Designing a minibinder for a trigger factor C-terminal domain-containing protein

The target is a trigger factor C-terminal domain-containing protein from a marine sediment metagenome.

Target sequence: MTLIVNGEKIEDSIIQQEAERLRPSYEQAFKDMDPKEREAQLLDWSRENVIERVLINQEAKKNDDPIPEAPRARPESSCESSAH

Starting binder: MSDDDEEMYAYESTFKDRVKRRKKMFQSFLKLIDSGKFSSKEKEEMRTLGEEVIEMLDRIEELLDSGSISKSELYTEMSKMLAYFDFFFSRLAQ

A model of the two together, with the target as the first chain:
């Protein structure tokens, strides 16, 4: 099984690793679902998560260097607390 | 020989295609939760969180449609969406 994102092959092991990360939460939430259907859906989510992360990384590399950091919490409250 | 396997071999994707696909998958997921064996309180909580995810996806889609978005902003919004998905998933396991 081969998944290709904009010409980049994604190893099945990466998709399986994502599935194992999600599996405990997913199977606990849907323990009454048909196991075959549950597994297929888990793999669908795993593929989508991996594809989106690969796309984000590919776009960052197109800019040839620094990926802008994700925004973090605003620091204004930190400034107030440091007024000692 | 295997007509059904073509979707698994090649996957051309744009951020716009992924946003649309995730929105569709997430809407189906919310229906699954609503029909599932969750308490009314759990369903309400998941509905509230799910509406926030949909709003994030709608905002990302608008940015993509504008044609002039900063790539930095797109990465930031997609990364936030993935983090919210992990949070949503962790709440399901409660």

All structures and changes in binding described here are computed predictions, not measurements.

Mutant 1. Problem: The binder's Leu82 rests against the target's Glu52. What does Leu82Met do? Solution: Computed binding holds steady, so the starting design remains the current lead. Met82 reaches the target's Asn49 and Arg53 instead, while binder Asp86 loses its salt bridge to Arg53. The changes may simply balance out.

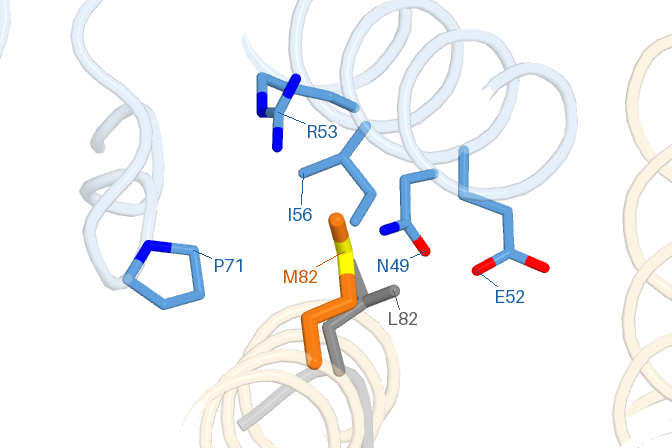
Leu82Met beside the target's Asn49, Glu52 and Arg53, with the old side chain gray, the new one orange and target residues blue. In every panel, a dashed line is a polar contact in that particular model; some don't hold up in repeat predictions, and the text doesn't count them.

Mutant 2. Problem: Binder Met25 lies against the target's Asp44, Trp45 and Glu48, and binder Phe85 against Trp45 and Asn49. How do Met25Ile and Phe85Trp fare together? Solution: The pair is a predicted loss and is dropped. The complex cannot be modelled reliably, and this mutant alone cannot say which swap is responsible.

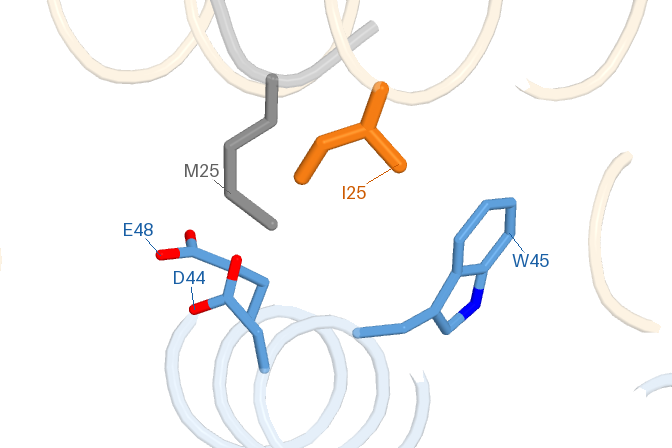
Met25Ile with the target's Asp44, Trp45 and Glu48.

Mutant 3. Problem: Binder Leu32 touches the target's Phe30 and Met33. What happens with the shorter side chain of Leu32Val? Solution: Predicted affinity is about the same, and the lead stands. Val32 keeps both partners, which suggests the extra length is dispensable.

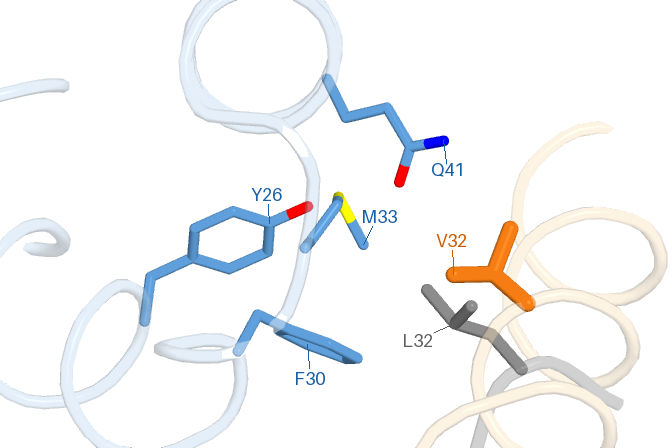
Leu32Val near the target's Phe30 and Met33.

Mutant 4. Problem: What does Met25Ile do alone, at the binder's contact with target Asp44, Trp45 and Glu48? Solution: Computed binding goes down, again without a trustworthy pose, so Met25 stays. This swap is enough to cause a loss without Phe85Trp. Isoleucine branches close to the backbone and may lack methionine's flexible reach along Trp45.

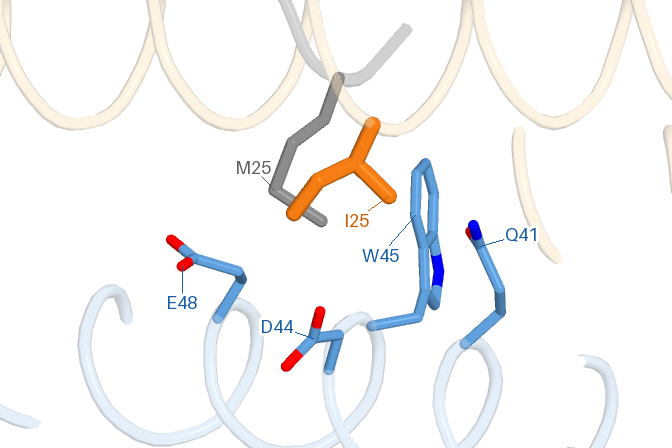
Met25Ile alongside the target's Gln41, Asp44, Trp45 and Glu48.

Mutant 5. Problem: Binder Met1 has no lasting target contact, while binder Arg21 leans on the target's Glu48 and forms a salt bridge with it. What comes of Met1Gln with Arg21Lys? Solution: This is a better predicted binder and becomes the current lead. Lys21 keeps the salt bridge but not the packing, Gln1 stays free, and binder Leu82 leaves the target's Glu52. The contacts do not explain the gain, and neither swap can claim it alone.

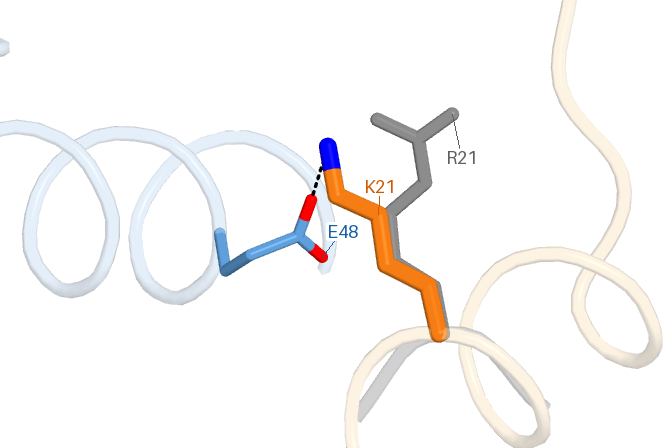
Arg21Lys and the target's Glu48.

Mutant 6. Problem: Binder Phe89 sits among the target's Leu22, Tyr26 and Trp45. How does Phe89Gln change things? Solution: The modelled interaction gets weaker, and the swap is discarded. No dependable pose emerges, but a polar amide is probably a poor match for these hydrophobic neighbors.

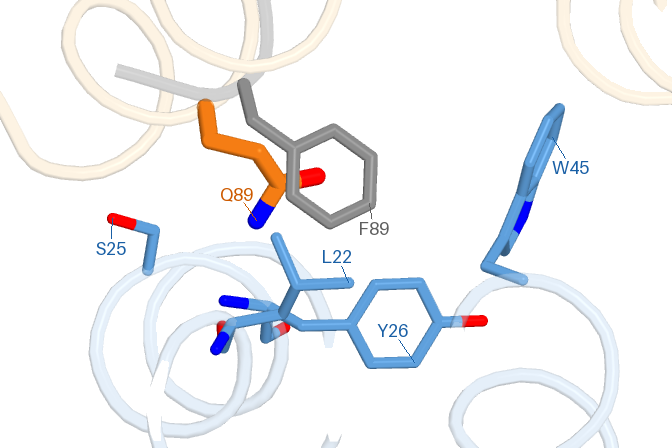
Phe89Gln, laid onto the earlier design's pose, with the target's Leu22, Tyr26 and Trp45.

Mutant 7. Problem: Binder Tyr9 only grazes the target's Met1, Thr2 and Ile4, and binder Phe38 meets Ala29 and Phe30. What is the effect of Tyr9Leu plus Phe38Leu? Solution: Computed binding is essentially unchanged, and neither swap is kept. Leu9 finds the target's Leu3, Leu38 loses steady contact, and binder Lys71 gives up its salt bridge to target Glu59. Both loop rings may be dispensable, or their effects may cancel.

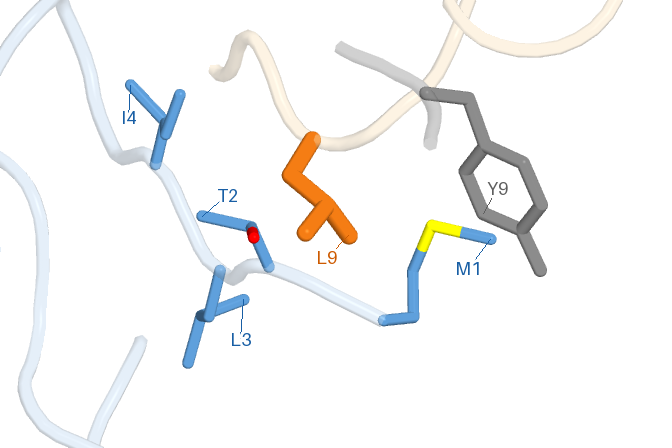
Tyr9Leu by the target's Met1, Thr2, Leu3 and Ile4, with the old binder laid onto the new pose.

Mutant 8. Problem: What about Phe89Leu, where the binder's ring touches target Leu22, Tyr26 and Trp45? Solution: Predicted affinity is higher, making this the current lead. Leu89 settles against the target's Ser25 and Tyr26, and binder Phe85 picks up Leu22. The gain comes despite lost salt bridges from binder Lys21 to Glu48 and binder Asp86 to Arg53. Taken with the glutamine result, this suggests the site favors a compact hydrophobic side chain.

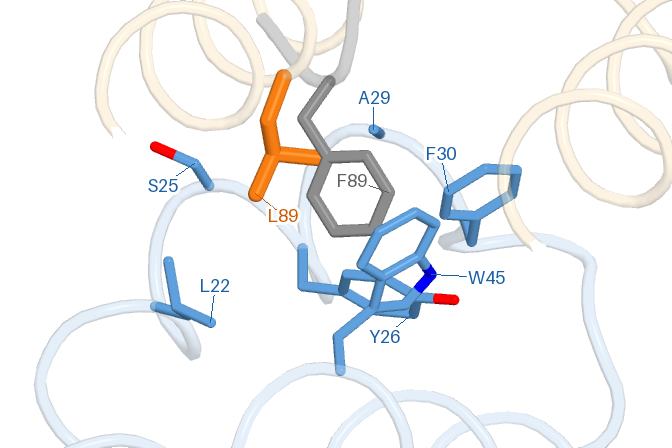
Phe89Leu among the target's Leu22, Ser25, Tyr26 and Trp45.

Mutant 9. Problem: Binder Phe85 now contacts the target's Leu22 and Trp45. What does the added hydroxyl of Phe85Tyr do? Solution: Computed binding falls, so Phe85 stays. Tyr85 holds Trp45 but loses Leu22, and the return of binder Lys21's salt bridge to target Glu48 does not compensate. The hydroxyl may be awkward to bury in this nonpolar spot.

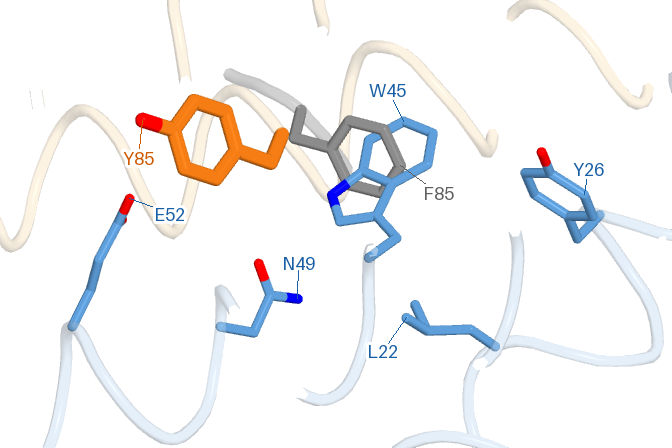
Phe85Tyr with the target's Leu22, Tyr26 and Trp45.

Mutant 10. Problem: Leu32Glu puts a charge where the binder meets target Phe30 and Met33. Does it matter? Solution: The modelled interaction is about as strong as before, and the lead is unchanged. Glu32 retains only Met33. Since valine is also neutral in effect, this position probably lies at a forgiving edge of the interface.

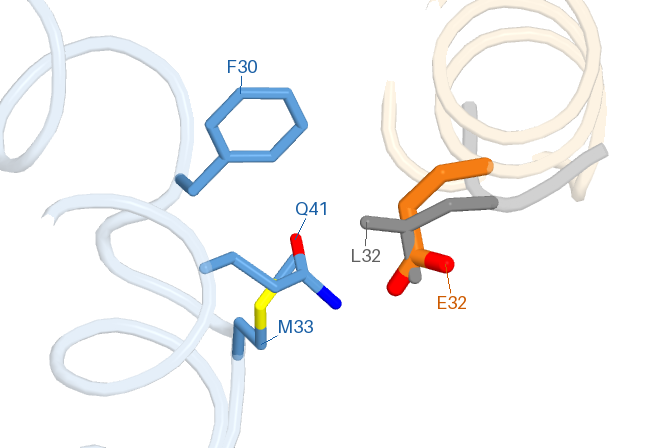
Leu32Glu next to the target's Phe30 and Met33.

Mutant 11. Problem: Neither Ser28 nor Ser72 of the binder touches the target consistently. What follows from Ser28Ile and Ser72Lys? Solution: The result is a predicted gain, and both swaps enter the current lead. Ile28 packs against the target's Phe30 and Trp45, while Lys72 makes no steady contact. The pose shifts, adding salt bridges from binder Arg18 to target Glu52 and binder Lys21 to Glu48, though binder Phe26 leaves Trp45. Covering two aromatic rings with isoleucine is a plausible cause, but the swaps are not tested separately.

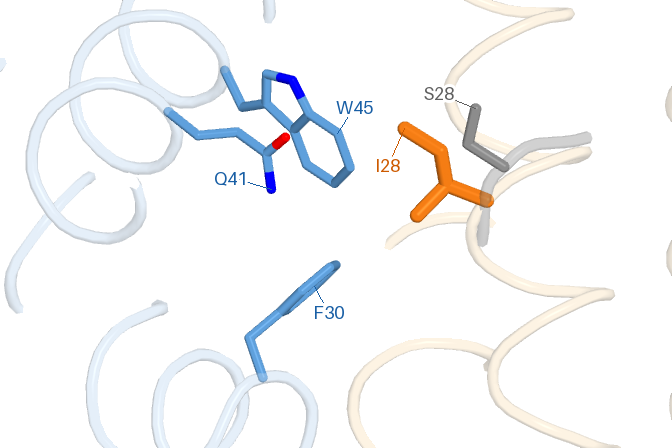
Ser28Ile with the target's Phe30 and Trp45, the old binder laid onto the new pose.

Mutant 12. Problem: Binder Met25 lies along the target's Trp45 and Glu48. How does Met25Phe compare? Solution: It is a poorer predicted binder and is set aside. Phe25 reaches the target's Phe30 and Trp45, but binder Ile28 loses Trp45 and binder Phe29 loses both rings. The new ring seems to crowd out its neighbors. As with isoleucine, being hydrophobic is not enough, and methionine's slim, flexible shape probably matters.

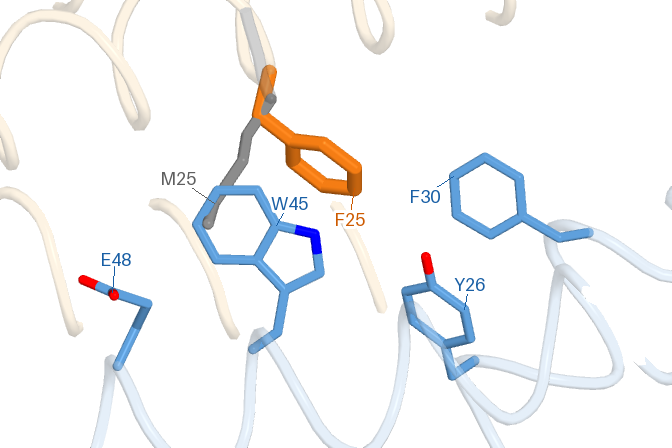
Met25Phe among the target's Phe30, Trp45 and Glu48.

Mutant 13. Problem: Binder Tyr11 contacts the target's Val5 and Ile51. Binder Arg22 forms a hydrogen bond to Asn49 and a salt bridge with Glu52. What do Tyr11Trp and Arg22Thr do? Solution: Computed binding drops sharply, and the pair is dropped too. Trp11 has no stable partner, Thr22 just brushes target Trp45, and in the shifted pose binder Ile28 and Phe29 come off Trp45. Two anchors disappear at once, so the cost cannot be divided between them.

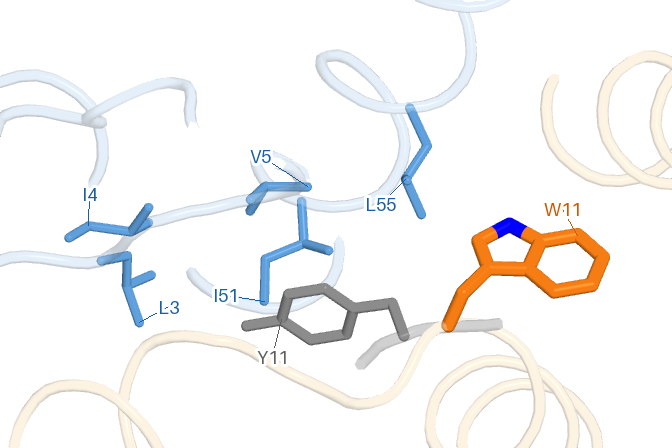
Tyr11Trp near the target's Val5, Ile51 and Leu55.

Mutant 14. Problem: The binder's own Glu52 makes no steady target contact, and its Ala93 touches target Ser25 and Gln28. How does Glu52Leu with Ala93Tyr perform? Solution: Predicted affinity is far lower, so the lead stands. Leu52 stays off the target and Tyr93 keeps alanine's partners. However, the pose moves, breaking salt bridges from binder Arg18 and Lys21 to the target's Asp44, Glu48 and Glu52. The bulky tyrosine might lever the binder aside, or Leu52 might disturb the binder's fold.

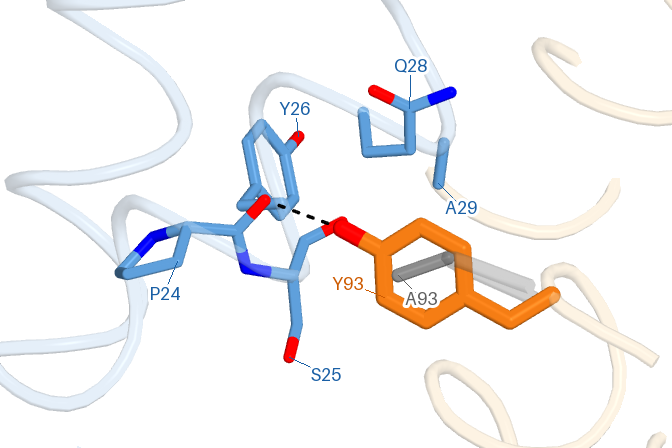
Ala93Tyr beside the target's Ser25 and Gln28.

Mutant 15. Problem: Binder Arg22 links to the target's Asn49 and Glu52. What happens with Arg22Leu alone? Solution: The modelled interaction weakens, and Arg22 is retained. Leu22 packs on target Trp45, the pose shifts, and binder Ile28 and Phe29 lose that ring, just as in the threonine mutant. Arginine's long, charged side chain likely helps hold this helix in position.

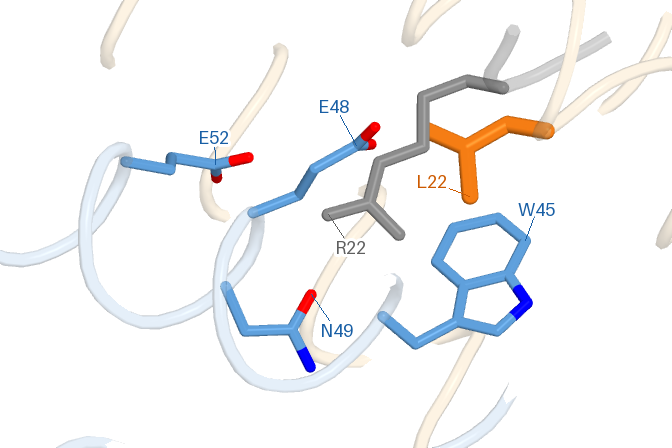
Arg22Leu with the target's Trp45, Asn49 and Glu52.

Mutant 16. Problem: Binder Tyr75 covers the target's Leu55, Ile56 and Glu59. What does Tyr75Leu bring? Solution: Computed binding goes up, and this mutant becomes the current lead. Leu75 keeps all three partners, although salt bridges from binder Arg18 to target Glu52 and binder Lys21 to Glu48 are lost. Leucine may fit this largely aliphatic patch more snugly, but the contacts alone do not account for the gain.

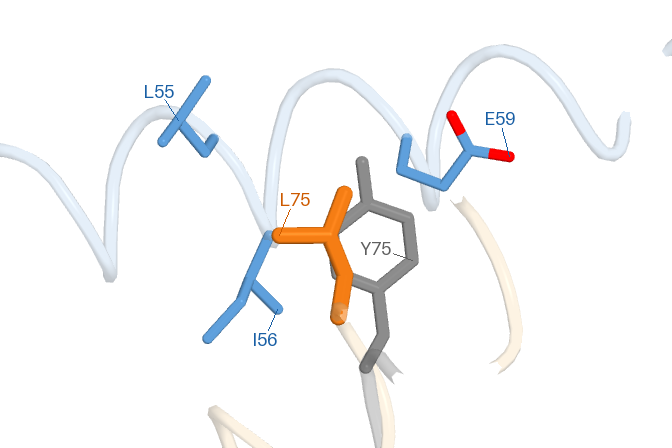
Tyr75Leu against the target's Leu55, Ile56 and Glu59.

Mutant 17. Problem: Binder Tyr11 now touches the target's Val5, Asn6 and Leu55, while binder Ala93 meets Ser25 and Gln28. What is the result of Tyr11Ile and Ala93His? Solution: It is a large predicted loss, and neither swap is kept. The pose shifts, Ile11 moves to target Glu59, His93 keeps only Gln28, and binder Ile28 leaves Phe30 and Trp45. Losing the tyrosine or enlarging the alanine could each be responsible.

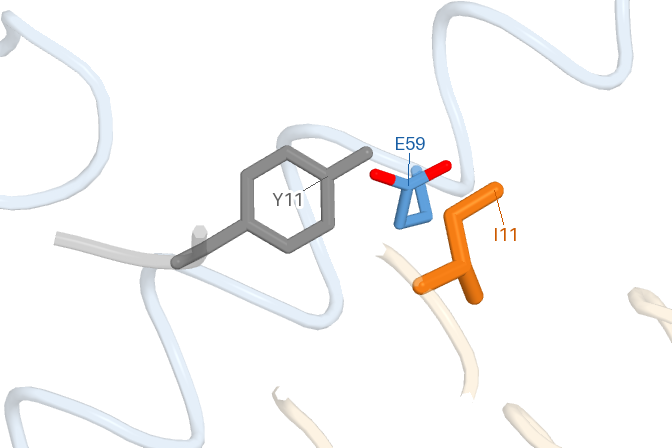
Tyr11Ile and the target's Glu59, with the old binder laid onto the new pose.

The best design is mutant 16, which carries Met1Gln, Arg21Lys, Ser28Ile, Ser72Lys, Tyr75Leu and Phe89Leu. Its predicted binding is far better than the starting design's, and its interface is modelled with confidence.

Final binder: QSDDDEEMYAYESTFKDRVKKRKKMFQIFLKLIDSGKFSSKEKEEMRTLGEEVIEMLDRIEELLDSGSISKKELLTEMSKMLAYFDFFLSRLAQ

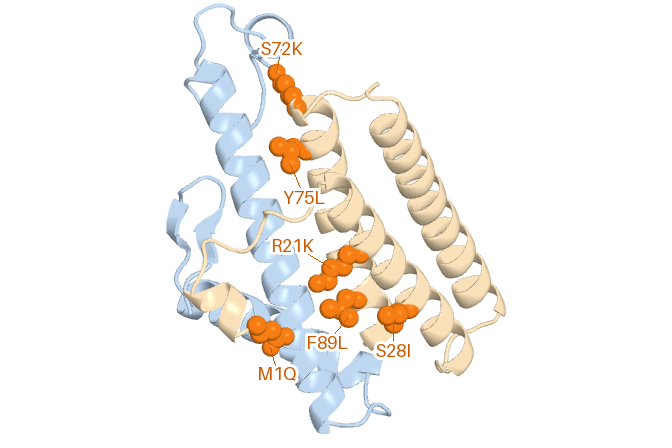
The final complex, with the target pale blue, the binder pale orange and side chains that differ from the start as orange spheres.

So what does this target want? The predictions favor a well-fitted hydrophobic cover for its Trp45, Phe30, Tyr26 and Leu22. On the binder, that means flexible Met25, nonpolar Phe85 and compact Leu89, joined by Phe29 and Ile28, though the last arrives only as part of a pair. Leucine is also favored over tyrosine at binder position 75, facing the target's Leu55 and Ile56.

Around this core, the models favor positive side chains opposite the target's acidic helix. Binder Arg22, which engages Asn49 and Glu52, has the clearest support. In the final design, binder Arg18 and Lys21 also pair with Glu48 and Asp44, and binder Asp86 with the target's Arg21 and Arg53. Several of these other salt bridges vanish in mutants with higher predicted affinity, so none should be treated as essential. Binder position 32 is tolerant, and position 82 accepts methionine.

The predictions argue against branched or aromatic replacements at binder position 25, polar groups at 85 or 89, and removing the arginine at 22. Keeping Tyr11 and a small residue at 93 looks prudent, although the large predicted losses there all come from paired swaps.